Minibinder variants against small, acid-soluble spore protein I

The target was small, acid-soluble spore protein I, from Bacilli.

Target sequence: MDFQIRQAITANVTGSDAAEFQDIVNDAIARGEEHLLPGLGVFLEKWWNGASESERSEFSQKLAKQFVS

Starting binder: SRRARLLAMREDFKIRLVRSQATYQEVKEAHERAVAAKGIMDEGDRQELINLLFFAMLIDFWRIEYAKRMLKEIEEALN

Here is the predicted structure of the unmutated complex.
């Protein structure tokens, strides 16, 4: 199933502009539905794999701040 | 020129709109088939497919809306 999800989401979203990604992500998060998380995961994975070491470090630091108690 | 660039953008988003509408329709039909496959395929697999296709429809919805918004803005800039 993970392979099918990656392939289907990637094919469907290829060519989208930054504004389109923001619309999609905002809507998926606003719905608050657990079953939308795998799709958001594909976006994160794709970004992470293409990101530089510096971009990954910056993102990770910001992400860690969101999970502090 | 600015006008030539706007006309090229208009053509690009007209194509993107048609493609996104077609993709939306294909995904919607696949979603309907997955819903109708109750009792025919593994229920866990069926539910996962339904969820995937719904996310794909969400993508297509916003790609359609974006193309519509861009075309509106381009037409306003051309007038």
């Amino acid at each position: 199933m993970d392979f099918q999800i990656r392939q289907a989401i990637t094919a469907n979203v290829t060519g989208s502009d930054a504004a389109e990604f923001q619309d999609i992500v905002n809507d998926a998060i606003a719905r608050g539905e657990e079953h939308l998380l795998p799709g958001l995961g594909v976006f994160l994975e794709k970004w992470w794999n293409g990101a530089s070491e510096s971009e990954r470090s910056e993102f990770s630091q910001k992400l860690a701040k969101q999970f502090v108690s | 020129s600015r006008r030539a660039r706007l006309l090229a953008m208009r053509e690009d988003f007209k194509i993107r709109l048609v493609r996104s509408q077609a993709t939306y329709q294909e995904v919607k039909e696949a979603h309907e088939r997955a819903v109708a496959a109750k009792g025919i395929m593994d229920e866990g697999d069926r539910q996962e497919l339904i969820n995937l296709l719904f996310f794909a429809m969400l993508i297509d919805f916003w790609r359609i809306e974006y193309a519509k918004r861009m075309l509106k803005e381009i037409e306003e800039a051309l007038n």

Every structure and binding outcome here came from computation, and none was measured.

Round 1 made the replacement L58->H in the starting binder, which served as the first reference. L58, on the binder's second helix, rested against target A28. With histidine there, predicted affinity fell sharply. The variant could not be placed on the target with confidence, so there were no new contacts to read. A polar ring probably suited the small, nonpolar A28 less well than leucine did.

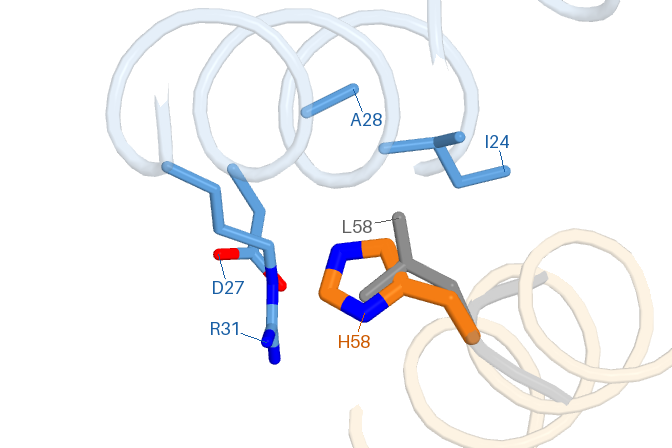
L58->H laid onto the reference pose near target I24, D27, A28 and R31, with the old side chain gray, the new one orange and the target's residues blue. Dashes in these pictures mark polar contacts in a single prediction; the text counts only contacts that most of the models share.

Round 2 tried L52->K on the same helix, where the leucine lay against target I5 and I9. The binding prediction was a large loss, and no reliable complex emerged. The likely cause was the cost of burying a charge against two isoleucines that could offer it no partner.

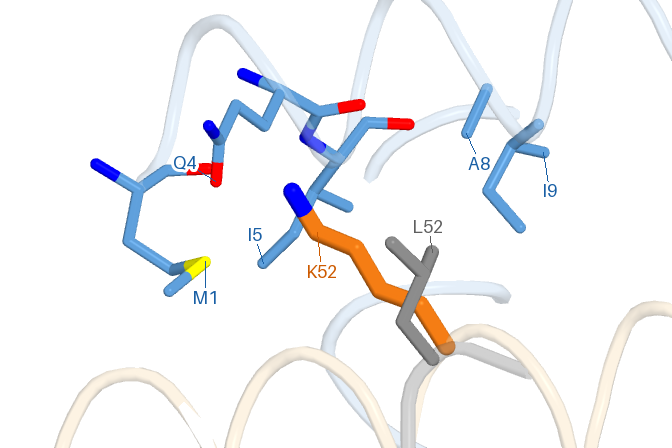
L52->K laid onto the reference pose, with target I5, A8 and I9.

Round 3 combined L58->Y and D60->A. Binder L58 touched target A28, and binder D60 hydrogen-bonded to target N12. According to the structural model, the pair greatly decreased binding, and the binder's position became uncertain. Tyrosine may have been too bulky, and alanine could not make a side-chain hydrogen bond, but the two effects could not be separated.

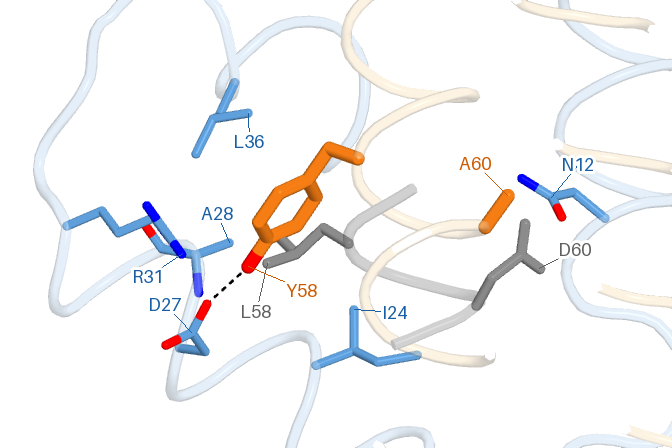
L58->Y and D60->A, with target N12, D27, A28 and R31.

Round 4 tested D60->R alone, again replacing the aspartate bonded to target N12. Swapping in arginine left a much stronger predicted binder, which became the reference. R60 kept a hydrogen bond to N12 and also lay against it. Elsewhere, binder D45 reached target M1, and the backbone of binder A56 lost its bond to N12. The longer side chain probably covered N12 better, and a positive charge may have suited a target that is acidic overall.

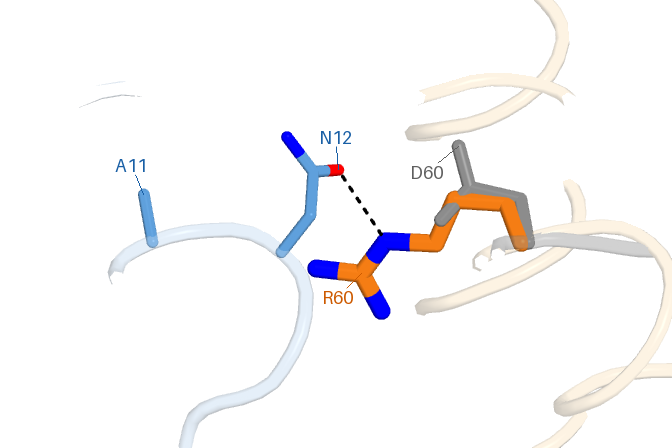
D60->R, with target A11 and N12.

Round 5 made Y66->I, further along the second helix. The tyrosine hydrogen-bonded to target D17 and lay across D17, A19 and E20. With isoleucine, the complex was expected to be far less stable, and no trustworthy arrangement was found. A short, branched side chain presumably could replace neither the ring's broad surface nor its hydroxyl group.

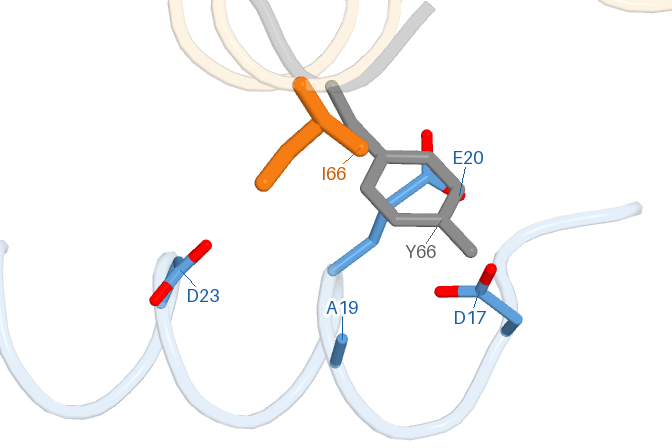
Y66->I, with target D17, A19, E20 and D23.

Round 6 paired N51->D with R63->K. Binder N51 touched target H35. Binder R63 hydrogen-bonded to the target backbone at N12 and T14, bonded to and rested on S16, and formed a salt bridge with E20. With both replacements in, predicted affinity rose, and this variant became the reference. D51 still touched H35, while K63 kept only the S16 bond and the E20 salt bridge. The contacts did not explain the improvement.

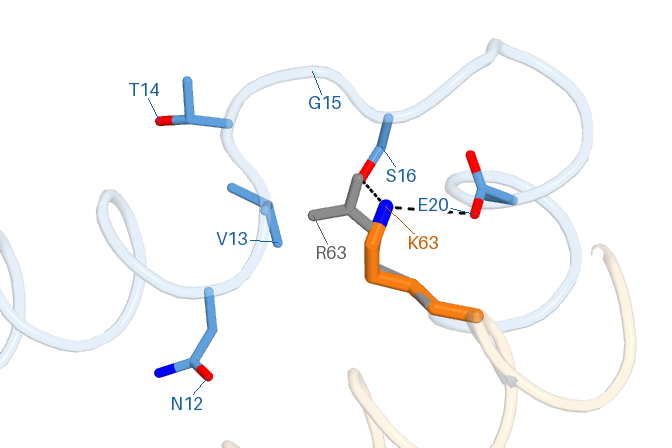
R63->K, with target N12, T14, S16 and E20.

Round 7 made D51->N, restoring the starting residue beside target H35 while keeping binder K63. The computed binding call was essentially no change, so the reference kept D51. N51 touched H35 as before, and binder L58 picked up a contact with target A28. Position 51 seemed indifferent to acid or amide, which pointed to R63->K as the source of the previous gain.

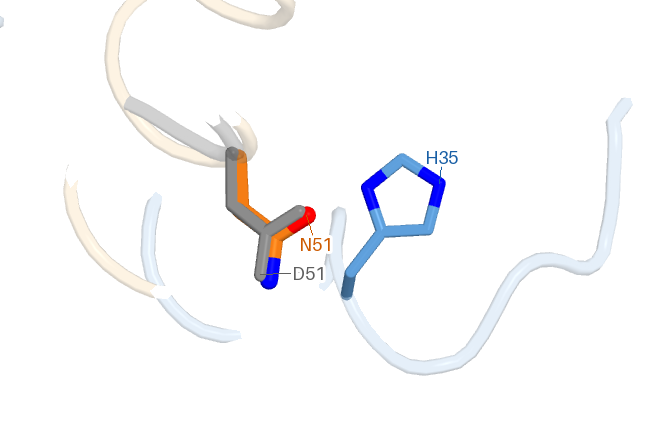
D51->N, with target H35.

Round 8 tried R60->Q, where the arginine both bonded to and lay against target N12. In the model, this decreased binding, and R60 stayed. Q60 hydrogen-bonded to N12 and to its backbone but no longer packed against it, and binder L58 shifted from target I24 and R31 to A28. Hydrogen bonding alone apparently did not make up for arginine's reach or charge.

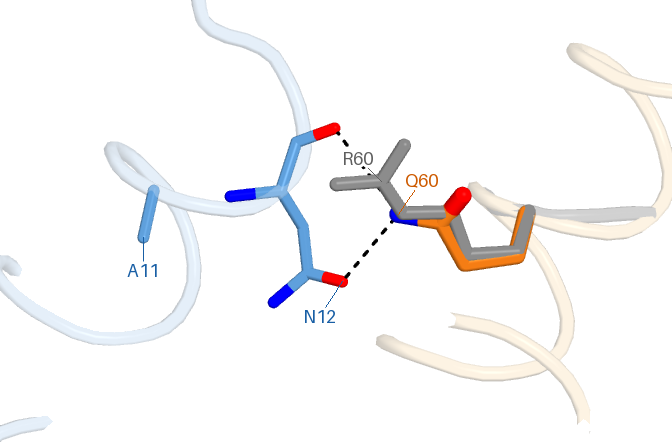
R60->Q, with target A11 and N12.

Round 9 combined F55->L and K63->T. Binder F55 sat among target I9, L36, G39, L40 and F43, and binder K63 engaged target S16 and E20. The two swaps left a far weaker predicted binder with no dependable placement. Leucine may have underfilled the hydrophobic pocket, and threonine had no charge to offer E20, but neither was tested alone.

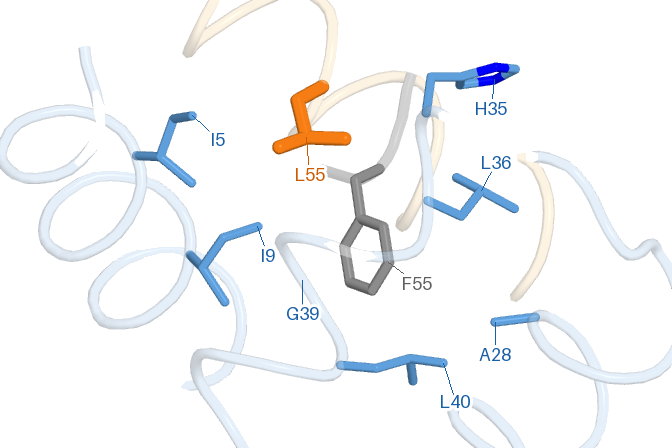
F55->L, with target I9, L36, G39 and L40.

Round 10 made R69->E at one end of the binding surface, where the arginine formed a salt bridge with target D23. Once the binder acquired glutamate, the complex was predicted to be much less stable, and its geometry was uncertain. The charge reversal most likely turned attraction to D23 into repulsion.

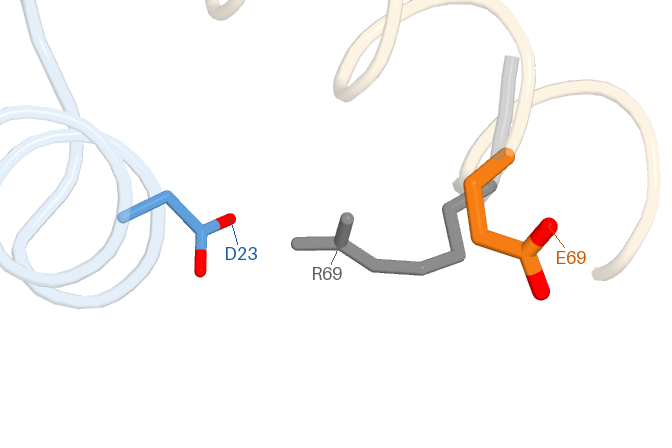
R69->E, with target D23.

Round 11 paired F55->W, in the pocket around target I9, L36 and F43, with R60->L, at the residue bonded to target N12. With these in the binder, predicted affinity dropped steeply. W55 kept the pocket contacts, added target I5 and A28, and hydrogen-bonded to the backbone of L36, while L60 only grazed N12. Binder L52 lost target I9, and binder K63 lost its salt bridge to target E20. The larger ring may have displaced its neighbours, though losing R60 could also have accounted for the drop.

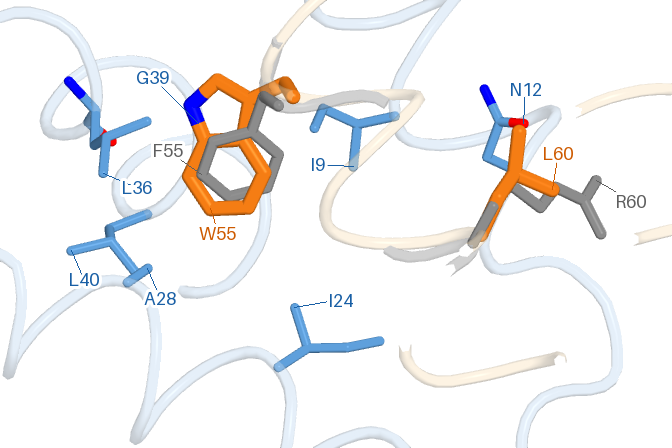
F55->W and R60->L, with target I9, N12, A28, L36 and L40.

Round 12 tested A56->L in the middle of the binding surface, where the alanine only just reached target N12. The predicted result was a gain in binding, and the variant became the reference. L56 settled against target A8, I9 and N12. Binder L58 traded target I24 for A28, and binder I59 lost contact with target I9. Leucine probably filled a largely nonpolar space that alanine had left open.

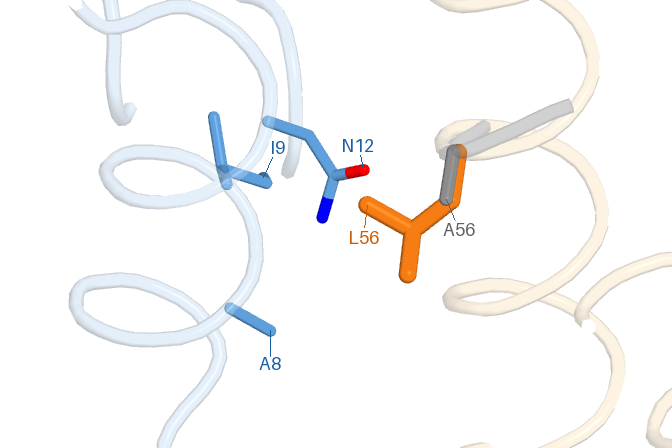
A56->L, with target A8, I9 and N12.

Round 13 made L49->V, where the leucine touched F3 in the target's N-terminal loop. According to the model, binding was about the same, and the reference kept L49. Valine made no consistent contact with the target, which suggested that this peripheral contact had contributed little.

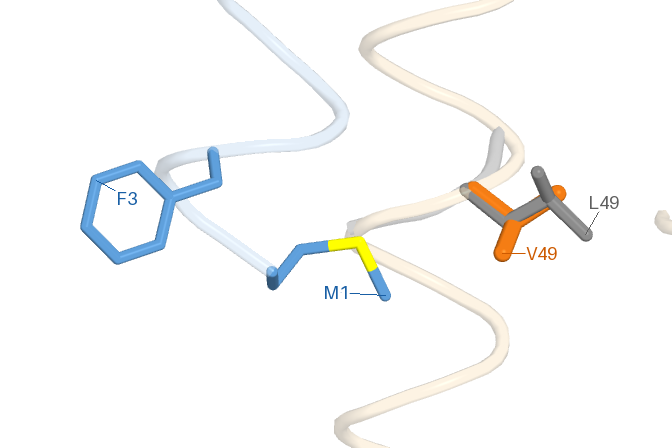
L49->V, with target M1 and F3.

Round 14 tried L56->H, replacing the leucine that lay against target A8, I9 and N12. Swapping in histidine left a much weaker predicted binder. H56 touched the same residues and hydrogen-bonded to N12 through both side chain and backbone, and binder R60 gained a bond to the N12 backbone. The added bonds apparently did not repay the cost of setting a polar ring against A8 and I9.

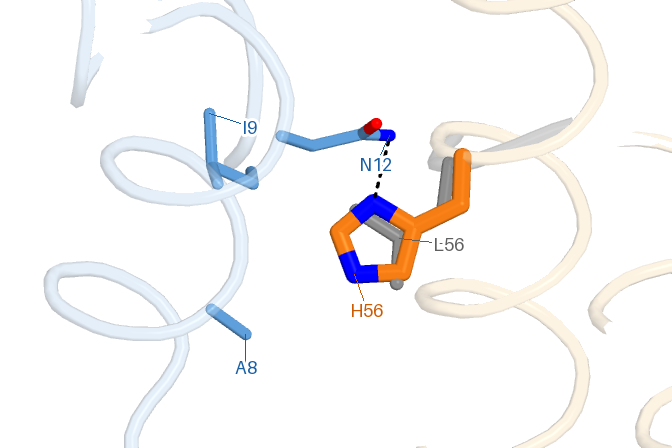
L56->H, with target A8, I9 and N12.

Round 15 combined E48->F and L58->W. Binder E48 touched target F3, and binder L58 lay against target D27, A28 and R31. With both aromatic residues, the complex was expected to be far less stable. F48 merely brushed target I5. W58 hydrogen-bonded to D27 and touched D27 and R31 but not A28, and binder L52 lost target A8. A poor fit for rings at 58 would agree with rounds 1 and 3, although the share due to F48 was unknown.

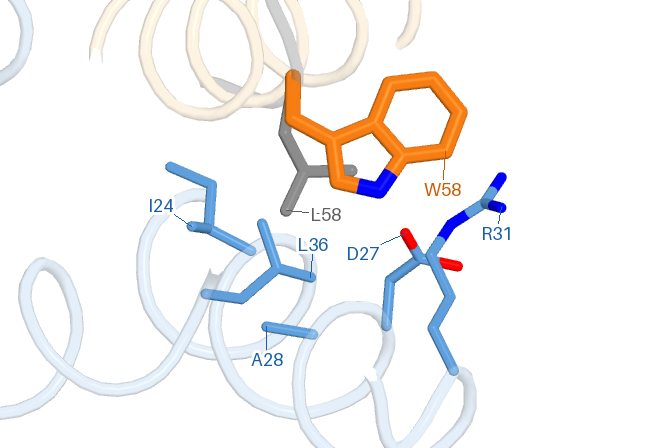
L58->W, with target D27, A28 and R31.

Round 16 made L56->R, again at the leucine facing target A8, I9 and N12. With arginine there, computed affinity fell a long way. R56 made only a backbone hydrogen bond to N12, and binder R60 gained a bond to that residue's backbone. As with alanine and histidine, the likely shortfall was a lack of nonpolar surface against A8 and I9.

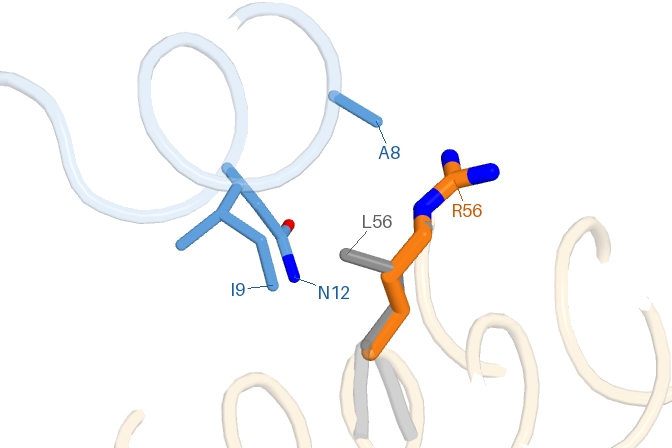
L56->R, with target A8, I9 and N12.

Round 17 tested L49->E at the leucine touching target F3. The binding prediction was no real change, and the reference stood. Like valine, glutamate had no lasting contact with the target. Position 49 was probably exposed enough to carry a charge at little cost.

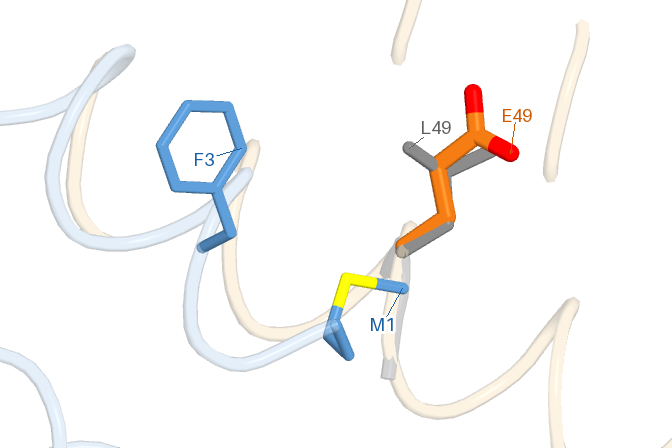
L49->E, with target M1 and F3.

Round 18 made D45->W early in the second helix, where the aspartate touched target M1 and hydrogen-bonded to its backbone. In the model, binding was largely unaffected, and D45 was kept. W45 lay against target M1 and F3 but lacked the hydrogen bond. The changes may have cancelled, or contacts with this possibly mobile end of the target may have counted for little.

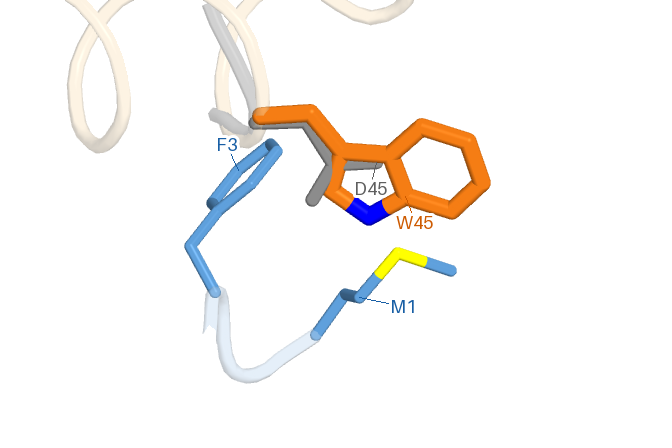
D45->W, with target M1 and F3.

The best design overall was the reference from round 12, carrying N51->D, A56->L, D60->R and R63->K. It was predicted to bind far better than the start, and its interface was modelled with confidence.

Final binder: SRRARLLAMREDFKIRLVRSQATYQEVKEAHERAVAAKGIMDEGDRQELIDLLFFLMLIRFWKIEYAKRMLKEIEEALN

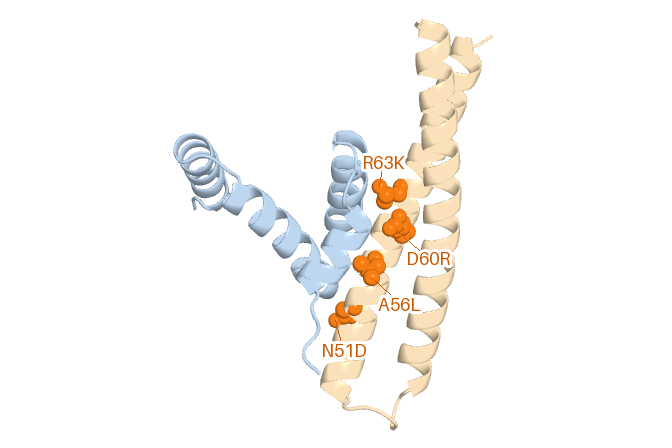
The final complex, with the target pale blue, the binder pale orange and the side chains that differ from the start as orange spheres.

The predictions favored a binder helix with a closely fitted nonpolar centre. Leucine suited position 52 against target I5, A8 and I9, position 56 against target A8, I9 and N12, and position 58 against target D27, A28 and R31. Binder F55 occupied the pocket formed by target I9, L36, G39 and F43, and both smaller and larger residues fared badly there, though only in paired replacements. Binder F54, I59 and W62 completed this surface but were not varied.

Around that centre, the predictions favored arginine at 60 on target N12, lysine at 63 toward target S16 and E20, tyrosine at 66 across target D17, A19 and E20, and arginine at 69 opposite target D23. R16, on the binder's first helix, also paired with target D17 and E20 and went untested. Binder positions 45, 49 and 51 tolerated the replacements tried. The predictions argued against polar or charged residues at 52 and 56, rings at 58, isoleucine in place of Y66 and acidic residues at 60 or 69, and they did not reward extra hydrogen bonds gained at the expense of a good nonpolar fit.